Researcher: The target is a PH domain-containing protein, or possibly one domain of it: MTEQDREKWMARFQVRLAMQPGVDRTVVLRAVKDVAGHCAVTGEHPRAAFGDPDAYAVRAAARLVPADRAARAERHGKVRDAIDSVRKKAGDLSGL

The starting design is a 78-residue minibinder: SRKEIINVIRNLSVVYEEAGGDKEKQRRRRKNVSDEIIESLSGKLPKNSMEFVRKILKKLRDQSTAEEFLSLLEKILS

Backbone model:
């Protein structure tokens, strides 16, 4: 597998993900970083690690869109007490 | 619609700015993403809408940063 094949997989994944319902720039950036980070650590081609880019875009959106909406709702809570609750949950999000 | 298409392109602006590449890698990423947008929309839009998409992608390909890309996109929308 060539570097160009990796780049083409990533481009298709990004575009298909951006077209999924509810996906915004935050979701796209997170997903790209997750795939790139995994491949950098493991040396795997993203097709070997994640399969077909179209199918994985559907699965990634299904996982990441609800998580993004929950995190955004927590941030839009403007009271100090809500911020304290988000700090406890943010520890879990940093583990992603 | 035009608004939906622009939102998809806006959502992809962060990947034009992703760190870790030299200028040639950035140009390849932009070309690959542009080609995939065109392929994904091919046959799903009227020819005039596809020409609009191609013109936008051509103008945006040469932006150096996500900030420049978003600024140009906002000017196109106004």
């Amino acid at each position: 597998m060539t570097e160009q094949d990796r780049e083409k997989w990533m481009a298709r994944f990004q575009v298909r993900l951006a077209m999924q319902p509810g996906v915004d720039r935050t979701v796209v950036l997170r997903a790209v970083k997750d795939v790139a980070g995994h491949c950098a650590v493991t040396g795997e081609h993203p097709r070997a690690a994640f399969g077909d880019p179209d199918a994985y875009a559907v699965r990634a959106a299904a996982r990441l869109v609800p998580a993004d909406r929950a995190a955004r709702a927590e941030r839009h809570g403007k009271v100090r007490d809500a911020i304290d609750s988000v700090r406890k949950k943010a520890g879990d999000l940093s583990g992603l | 619609s035009r608004k939906e298409i622009i939102n998809v392109i806006r959502n992809l602006s962060v990947v034009y700015e992703e760190a870790g590449g030299d200028k040639e890698k950035q140009r390849r990423r932009r070309k690959n993403v542009s080609d995939e947008i065109i392929e994904s929309l091919s046959g799903k839009l009227p020819k005039n809408s596809m020409e609009f998409v191609r013109k936008i992608l051509k103008k945006l390909r040469d932006q150096s940063t996500a900030e420049e890309f978003l600024s140009l996109l906002e000017k196109i929308l106004s």

Where do they meet?

Modeller: On a mostly helical patch of the target, where A11, V15, A18, M19 and L29 offer a nonpolar surface flanked by charged E7, R12 and R16. The binder's first helix lays V8, N11 and V14 against it, and the second adds V33, E36, I37 and S40. Binder R28 forms a salt bridge with target E7, and binder E36 with target R12. All structures and binding effects here are computed and have not been tested experimentally.

Researcher: Call the best design so far the parent. What is L12H/E36L likely to do to its binding?

Modeller: Likely diminish it greatly. In the parent, binder L12 on the first helix grazes target Q14, while E36 lies against target A11, R12 and V15. The mutant has no reliable pose. It gives up both a hydrophobic side chain and a salt-bridging acid, and either could matter.

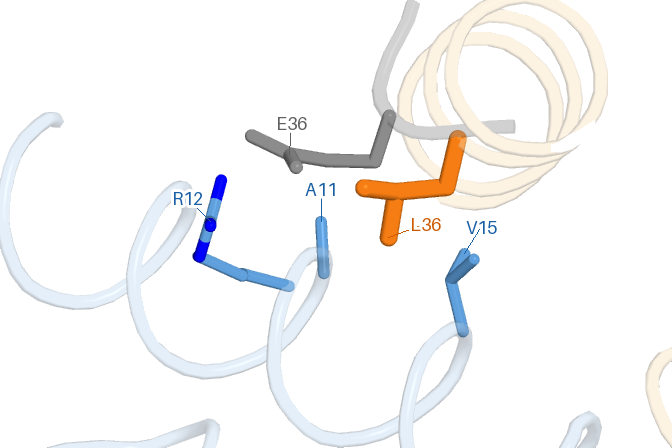
E36L overlaid on the parent's pose near target A11, R12 and V15, with the old side chain gray, the new one orange and target residues blue. These views use one predicted model apiece and draw its polar contacts as dashes; some don't hold up in repeat predictions, and the text doesn't count them.

Researcher: Does L12Q alone reduce the predicted affinity?

Modeller: Yes, sharply, and no convincing complex forms. The leucine's slight contact with target Q14 hardly explains that. It may support the binder's own helical packing, which polar glutamine would do poorly.

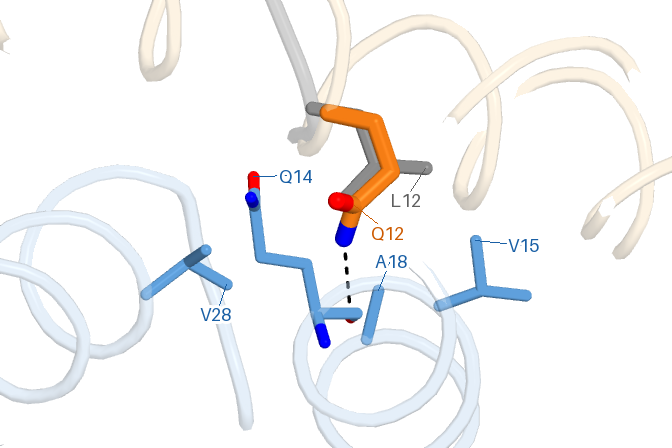
L12Q with target Q14, V15, A18 and V28.

Researcher: Is the binder expected to be worse than the parent after V8L?

Modeller: No, it should bind about the same. Valine and leucine both rest on target A18 and M19, so this first-helix position seems to accept the extra carbon without profiting from it. The parent keeps V8.

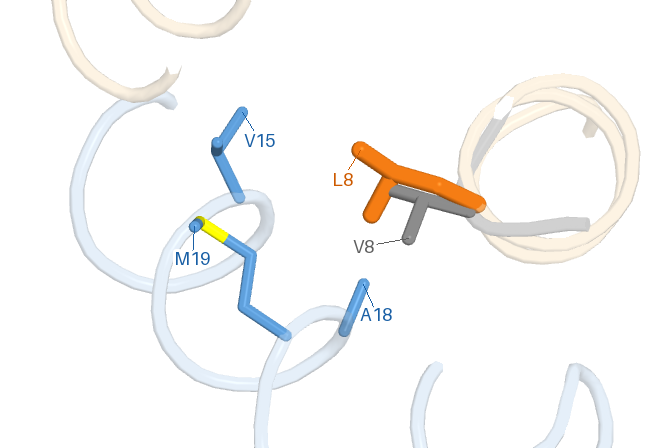
V8L with target V15, A18 and M19.

Researcher: If the binder carried N32T/E36D/L41V, would its modelled binding get stronger?

Modeller: No, it would weaken. All three sit on the second helix. N32 brushes target E7, K8 and A11, whereas threonine settles on A11. The shorter D36 keeps the bridge to target R12 but leaves A11, and V41 loses leucine's light touch on target M19. Binder R29 replaces R28 as the partner of target E7, binder E18 gains target V32, and binder S40 leaves M19. Thinner coverage of the nonpolar patch may be the cost, though no single mutation can be blamed.

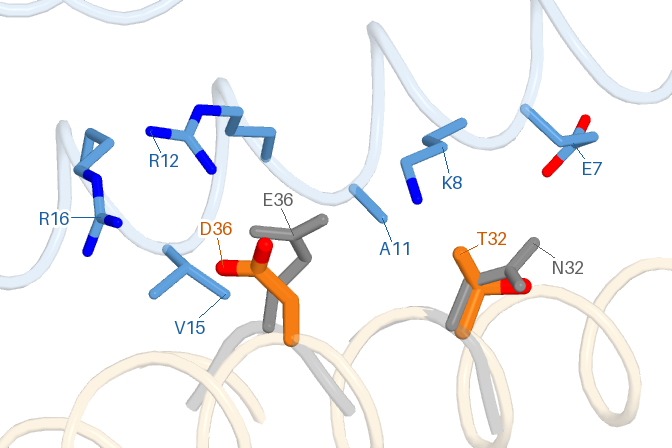
E36D and N32T with target E7, K8, A11, R12, V15 and R16.

Researcher: With E36K, would the binder be predicted to hold on more firmly?

Modeller: No, far less firmly, with no dependable pose. Lysine puts a positive charge where glutamate pairs with target R12, so repulsion is a plausible cause.

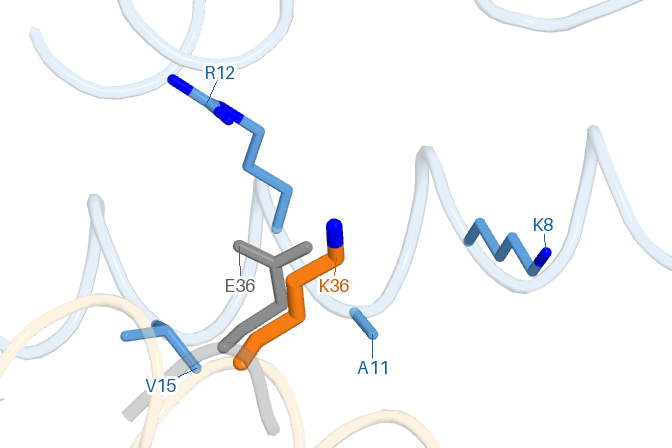
E36K with target K8, A11, R12 and V15.

Researcher: How does N11E/L12S/E36Q compare with the parent?

Modeller: It probably underperforms by a wide margin, and its placement is uncertain. Binder N11, which lies against target A18, becomes charged, position 12 turns polar, and position 36 loses the charge that pairs with target R12. Given L12Q, the serine might be enough, but the effects can't be separated.

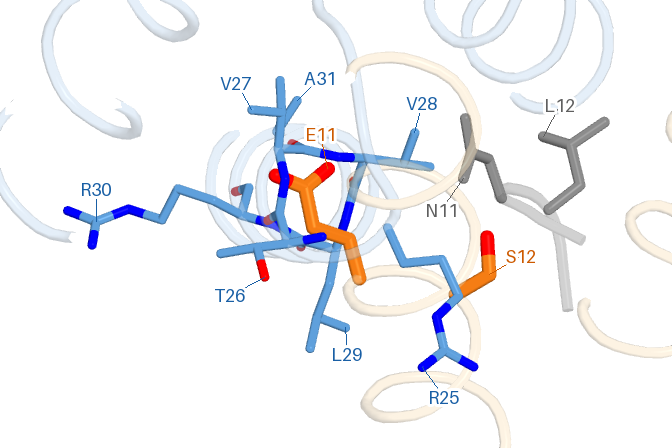
N11E and L12S overlaid on the parent's pose, near target R25, V28 and L29.

Researcher: What is E36F/S40T likely to do to binding?

Modeller: Likely nothing much, so the parent stays. Phenylalanine gives up the salt bridge and the contact with target V15, lying instead along target K8, A11 and R12. T40 touches target M19 as serine does. Binder N11 gains a hydrogen bond to the target's A18 backbone, while binder E18 and R29 reach target V32 and A11. The bridge is thus dispensable here, perhaps because the ring and these new contacts compensate.

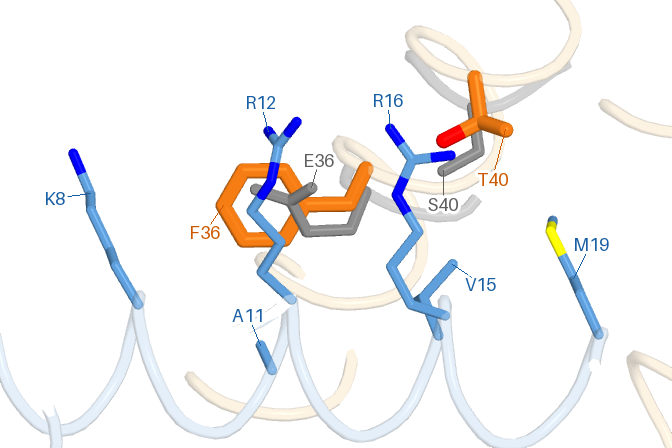
E36F and S40T with target K8, A11, R12, V15, R16 and M19.

Researcher: Does N32P lower the computed affinity?

Modeller: Yes, severely, leaving no trustworthy pose. The asparagine only skims target E7, K8 and A11, so the backbone is the likelier problem. Proline lacks the amide hydrogen a helix needs and could distort the stretch carrying binder V33, E36 and I37.

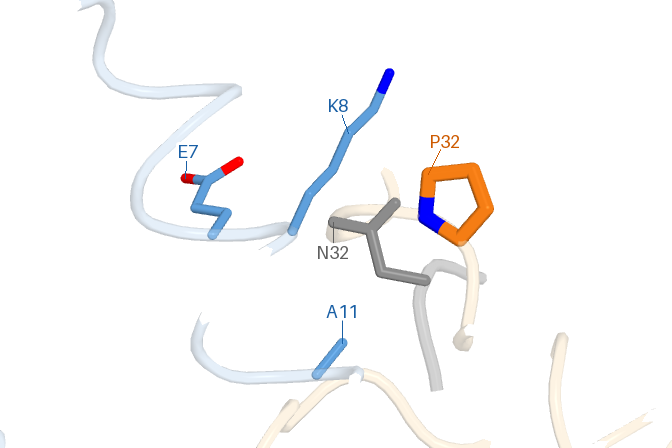
N32P overlaid on the parent's pose, near target E7, K8 and A11.

Researcher: Is I37H predicted to be a worse binder than the parent?

Modeller: Yes, much worse. Isoleucine on the second helix sits against target V15, and with histidine the binder finds no settled position. A polar ring is probably a poor partner for that hydrocarbon surface.

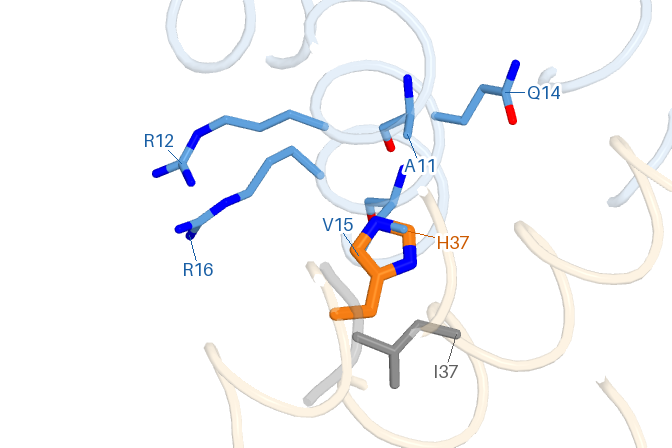
I37H overlaid on the parent's pose, near target V15 and its neighbours.

Researcher: Would V15D/E39Y/L70M strengthen binding in the model?

Modeller: No, it would weaken greatly, with no credible complex. Binder V15, E39 and L70, on the first, second and fourth helices, only graze target Q14, R12 and R25 respectively. Those contacts explain little. A charge in place of valine could disturb the binder's fold, but that mutation isn't isolated.

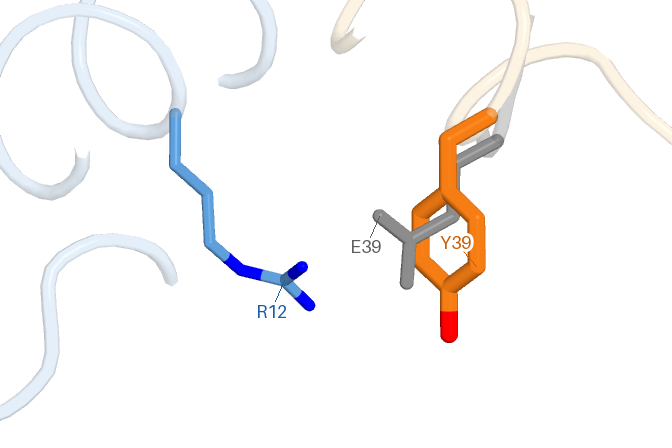
E39Y with target R12.

Researcher: Would we expect a firmer hold with E17D/M50L?

Modeller: Yes, a firmer one, and this mutant becomes the parent. Neither position 17 on the first helix nor position 50 on the third has a steady target contact, before or after. The pose shifts, bringing binder V8 onto target A82 and binder N11 and L12 onto target V79. The contacts don't reveal how either mutation produces that.

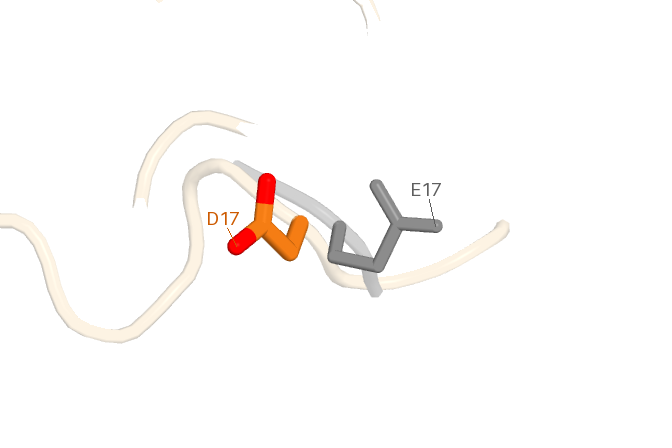
E17D, with the old binder overlaid on the new pose and no target residue close enough to draw.

Researcher: How does I37L measure up against this parent?

Modeller: It probably outperforms it, and it is carried forward. Leucine meets target V15 just as isoleucine does, but the pose moves again. The contacts with target V79 and A82 go, binder V8 returns to target A18 and M19, and binder N11 hydrogen-bonds to the target's V23 backbone. Leucine stays hydrophobic, unlike histidine, and its different branching may seat the helix better.

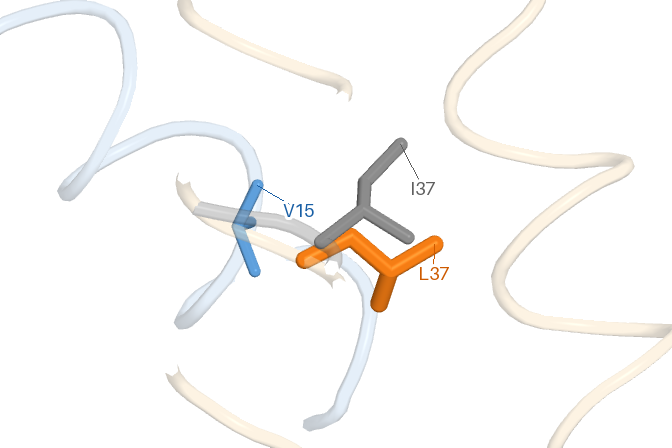
I37L with target V15.

Researcher: What is the likely effect of V14W/E36W on binding?

Modeller: Likely a large loss. Binder V14 nestles among target R25, V28 and L29. Tryptophan there leaves R25, reaches target V32 and hydrogen-bonds to target Q14. W36 still covers target A11, R12 and V15 but forms no salt bridge, and binder S40 loses its hydrogen bond to target R16. Since E36F/S40T manages without the bridge, I suspect the bulk of one or both tryptophans.

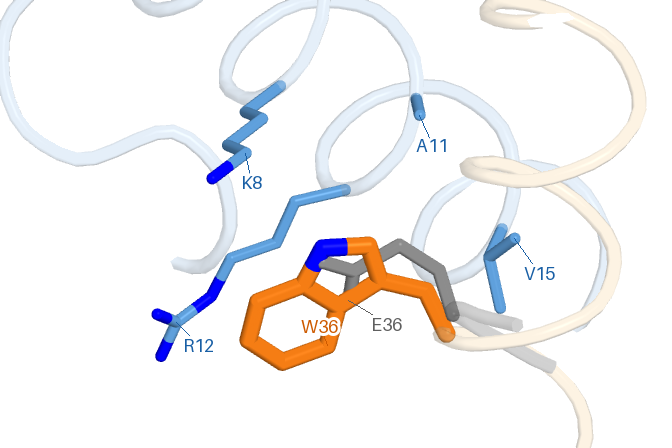
E36W with target K8, A11, R12 and V15.

Researcher: Does L12D reduce the expected affinity?

Modeller: Yes, drastically, and the pose becomes unreliable. In this parent, binder L12 lies against target Q14, V15 and A18. Burying a charge there would be costly and might also unsettle the binder's fold, consistent with L12Q.

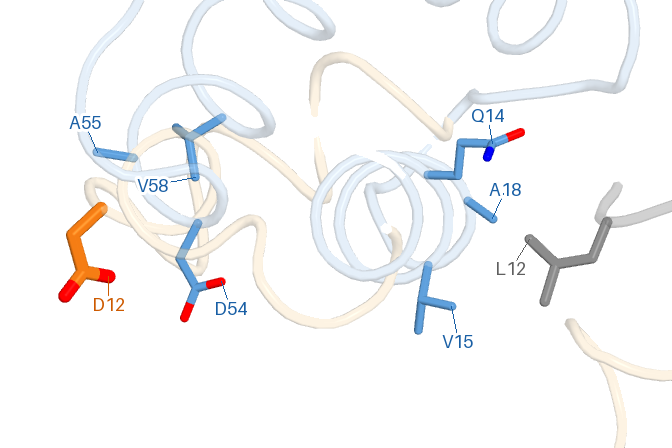
L12D overlaid on the parent's pose, near target Q14, V15 and A18.

Researcher: Is the binder worse in the predictions after D17E/R28H/L41M?

Modeller: Yes, it binds worse. The parent's D17 now pairs with target R25, and its R28 with target E7. Neither replacement keeps a steady contact, and M41 loses the slight touch on target M19. Binder K25's bridge to target E3 and S40's hydrogen bond to target R16 also vanish. The lost polar pairs probably matter, but their shares are unclear.

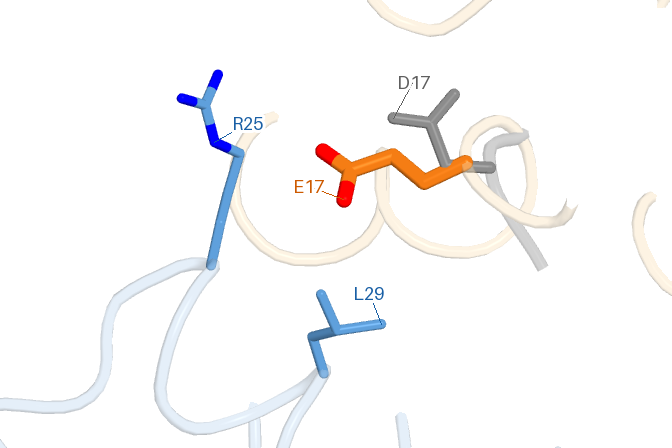
D17E with target R25 and L29.

Researcher: If it carried R29L/D35E/S49E, would predicted binding get stronger?

Modeller: Yes, it would, making this the new parent. None of the old residues has a steady target contact. On the second helix, L29 now leans on target E7, and E35, longer than aspartate, forms a salt bridge with target K8. E49 on the third helix stays clear. Binder N7 gains a hydrogen bond to the target's V23 backbone, and binder N11 and D17 reach target V28 and L29, while L12 loses its hold on target Q14, V15 and A18. The new bridge is an attractive explanation, but it isn't tested separately.

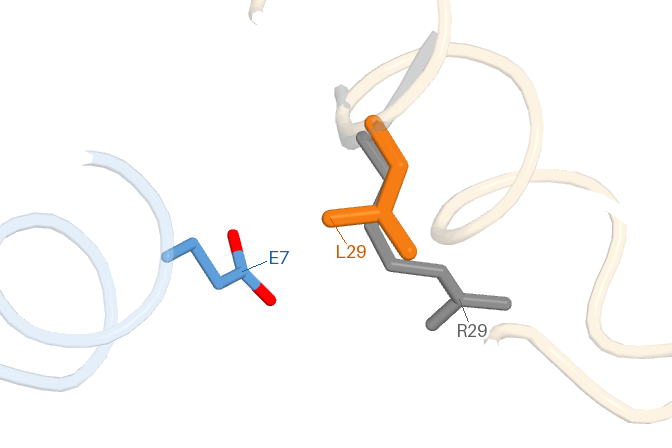
R29L with target E7.

Researcher: With V14N/K25Y, should the grip be firmer?

Modeller: No, it is predicted to be looser. Binder V14 touches target R25, V28, L29 and V32, whereas asparagine keeps only L29. Y25 on the second helix makes fuller contact with target E7 than lysine does. Binder L12 regains target Q14 and V15, and N11 bonds to the target's A18 backbone, but the parent's recent gains at N7, N11 and D17 disappear. A polar group in valine's mostly nonpolar niche is the likelier liability.

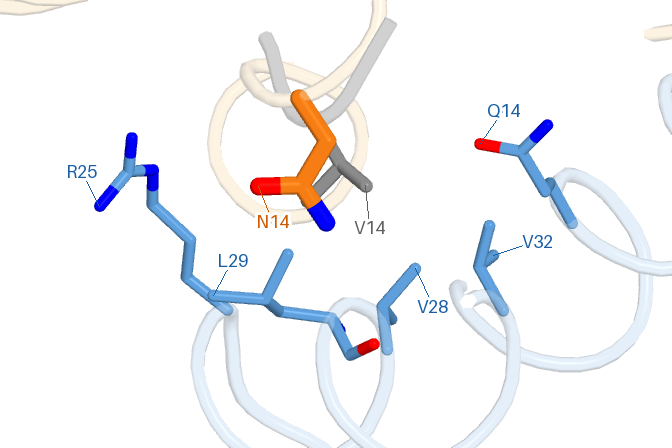
V14N with target Q14, R25, V28, L29 and V32.

Researcher: How would you rate D17E/S40V/L41F against the parent?

Modeller: It probably matches it, and isn't kept. This time E17 preserves the bridge to target R25, so glutamate can serve there. V40 trades serine's hydrogen bond to target R16 for packing against target V15, R16 and M19, and F41 meets M19 more fully than leucine. Binder E36 gains a bridge to R16, among other new contacts, but binder N7 and N11 lose their links to target V23 and V28. Gains and losses seem to cancel.

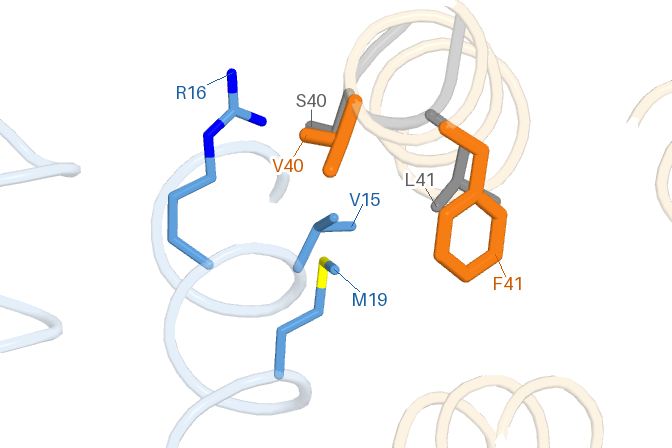
S40V and L41F with target V15, R16 and M19.

Researcher: What is N7R likely to do to binding?

Modeller: Likely nothing, so N7 stays. Asparagine on the first helix hydrogen-bonds to the target's V23 backbone, and arginine extends this to the backbone of A18 and Q20. Binder N11, L12 and E18 also gain contacts. The lack of benefit is unexplained, though ordering and desolvating a long, charged side chain may offset its extra bonds.

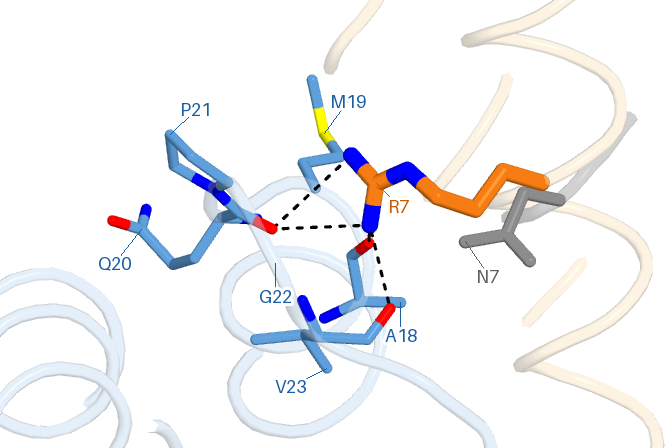
N7R with target residues A18 through V23.

Researcher: Which design comes out best overall?

Modeller: The one carrying E17D/R29L/D35E/I37L/S49E/M50L: SRKEIINVIRNLSVVYDEAGGDKEKQRRLRKNVSEELIESLSGKLPKNELEFVRKILKKLRDQSTAEEFLSLLEKILS

It is predicted to bind far better than the starting design, with a confidently modelled interface.

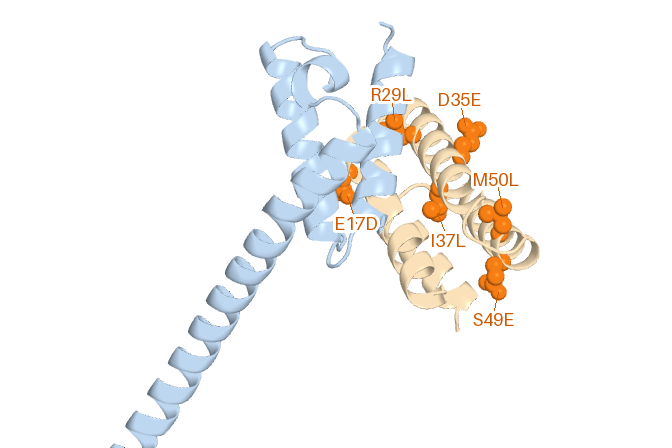
The final complex, with the target pale blue, the binder pale orange and side chains that differ from the start as orange spheres.

Researcher: So what does this target want from a binder?

Modeller: The predictions favor moderately sized hydrophobic side chains over its nonpolar patches: binder V8 against target A18 and M19, V33 and L37 against V15, and V14 among V28, L29 and V32. They also favor keeping leucine at binder position 12, possibly for the fold's sake.

Around these, the favored design has complementary charges, with binder D17, E35 and E36 facing target R25, K8 and R12, and binder R28 facing target E7, although phenylalanine can stand in at 36 alongside T40. Small polar residues supply hydrogen bonds: binder N7 and N11 to the target backbone around V23, S13 to R25, and S40 to R16.

The predictions argue against polar replacements for binder L12, histidine at 37, lysine at 36 and proline within the second helix. Less certainly, they disfavor asparagine at 14 and paired tryptophans at 14 and 36. Extra contacts alone don't guarantee better predicted binding.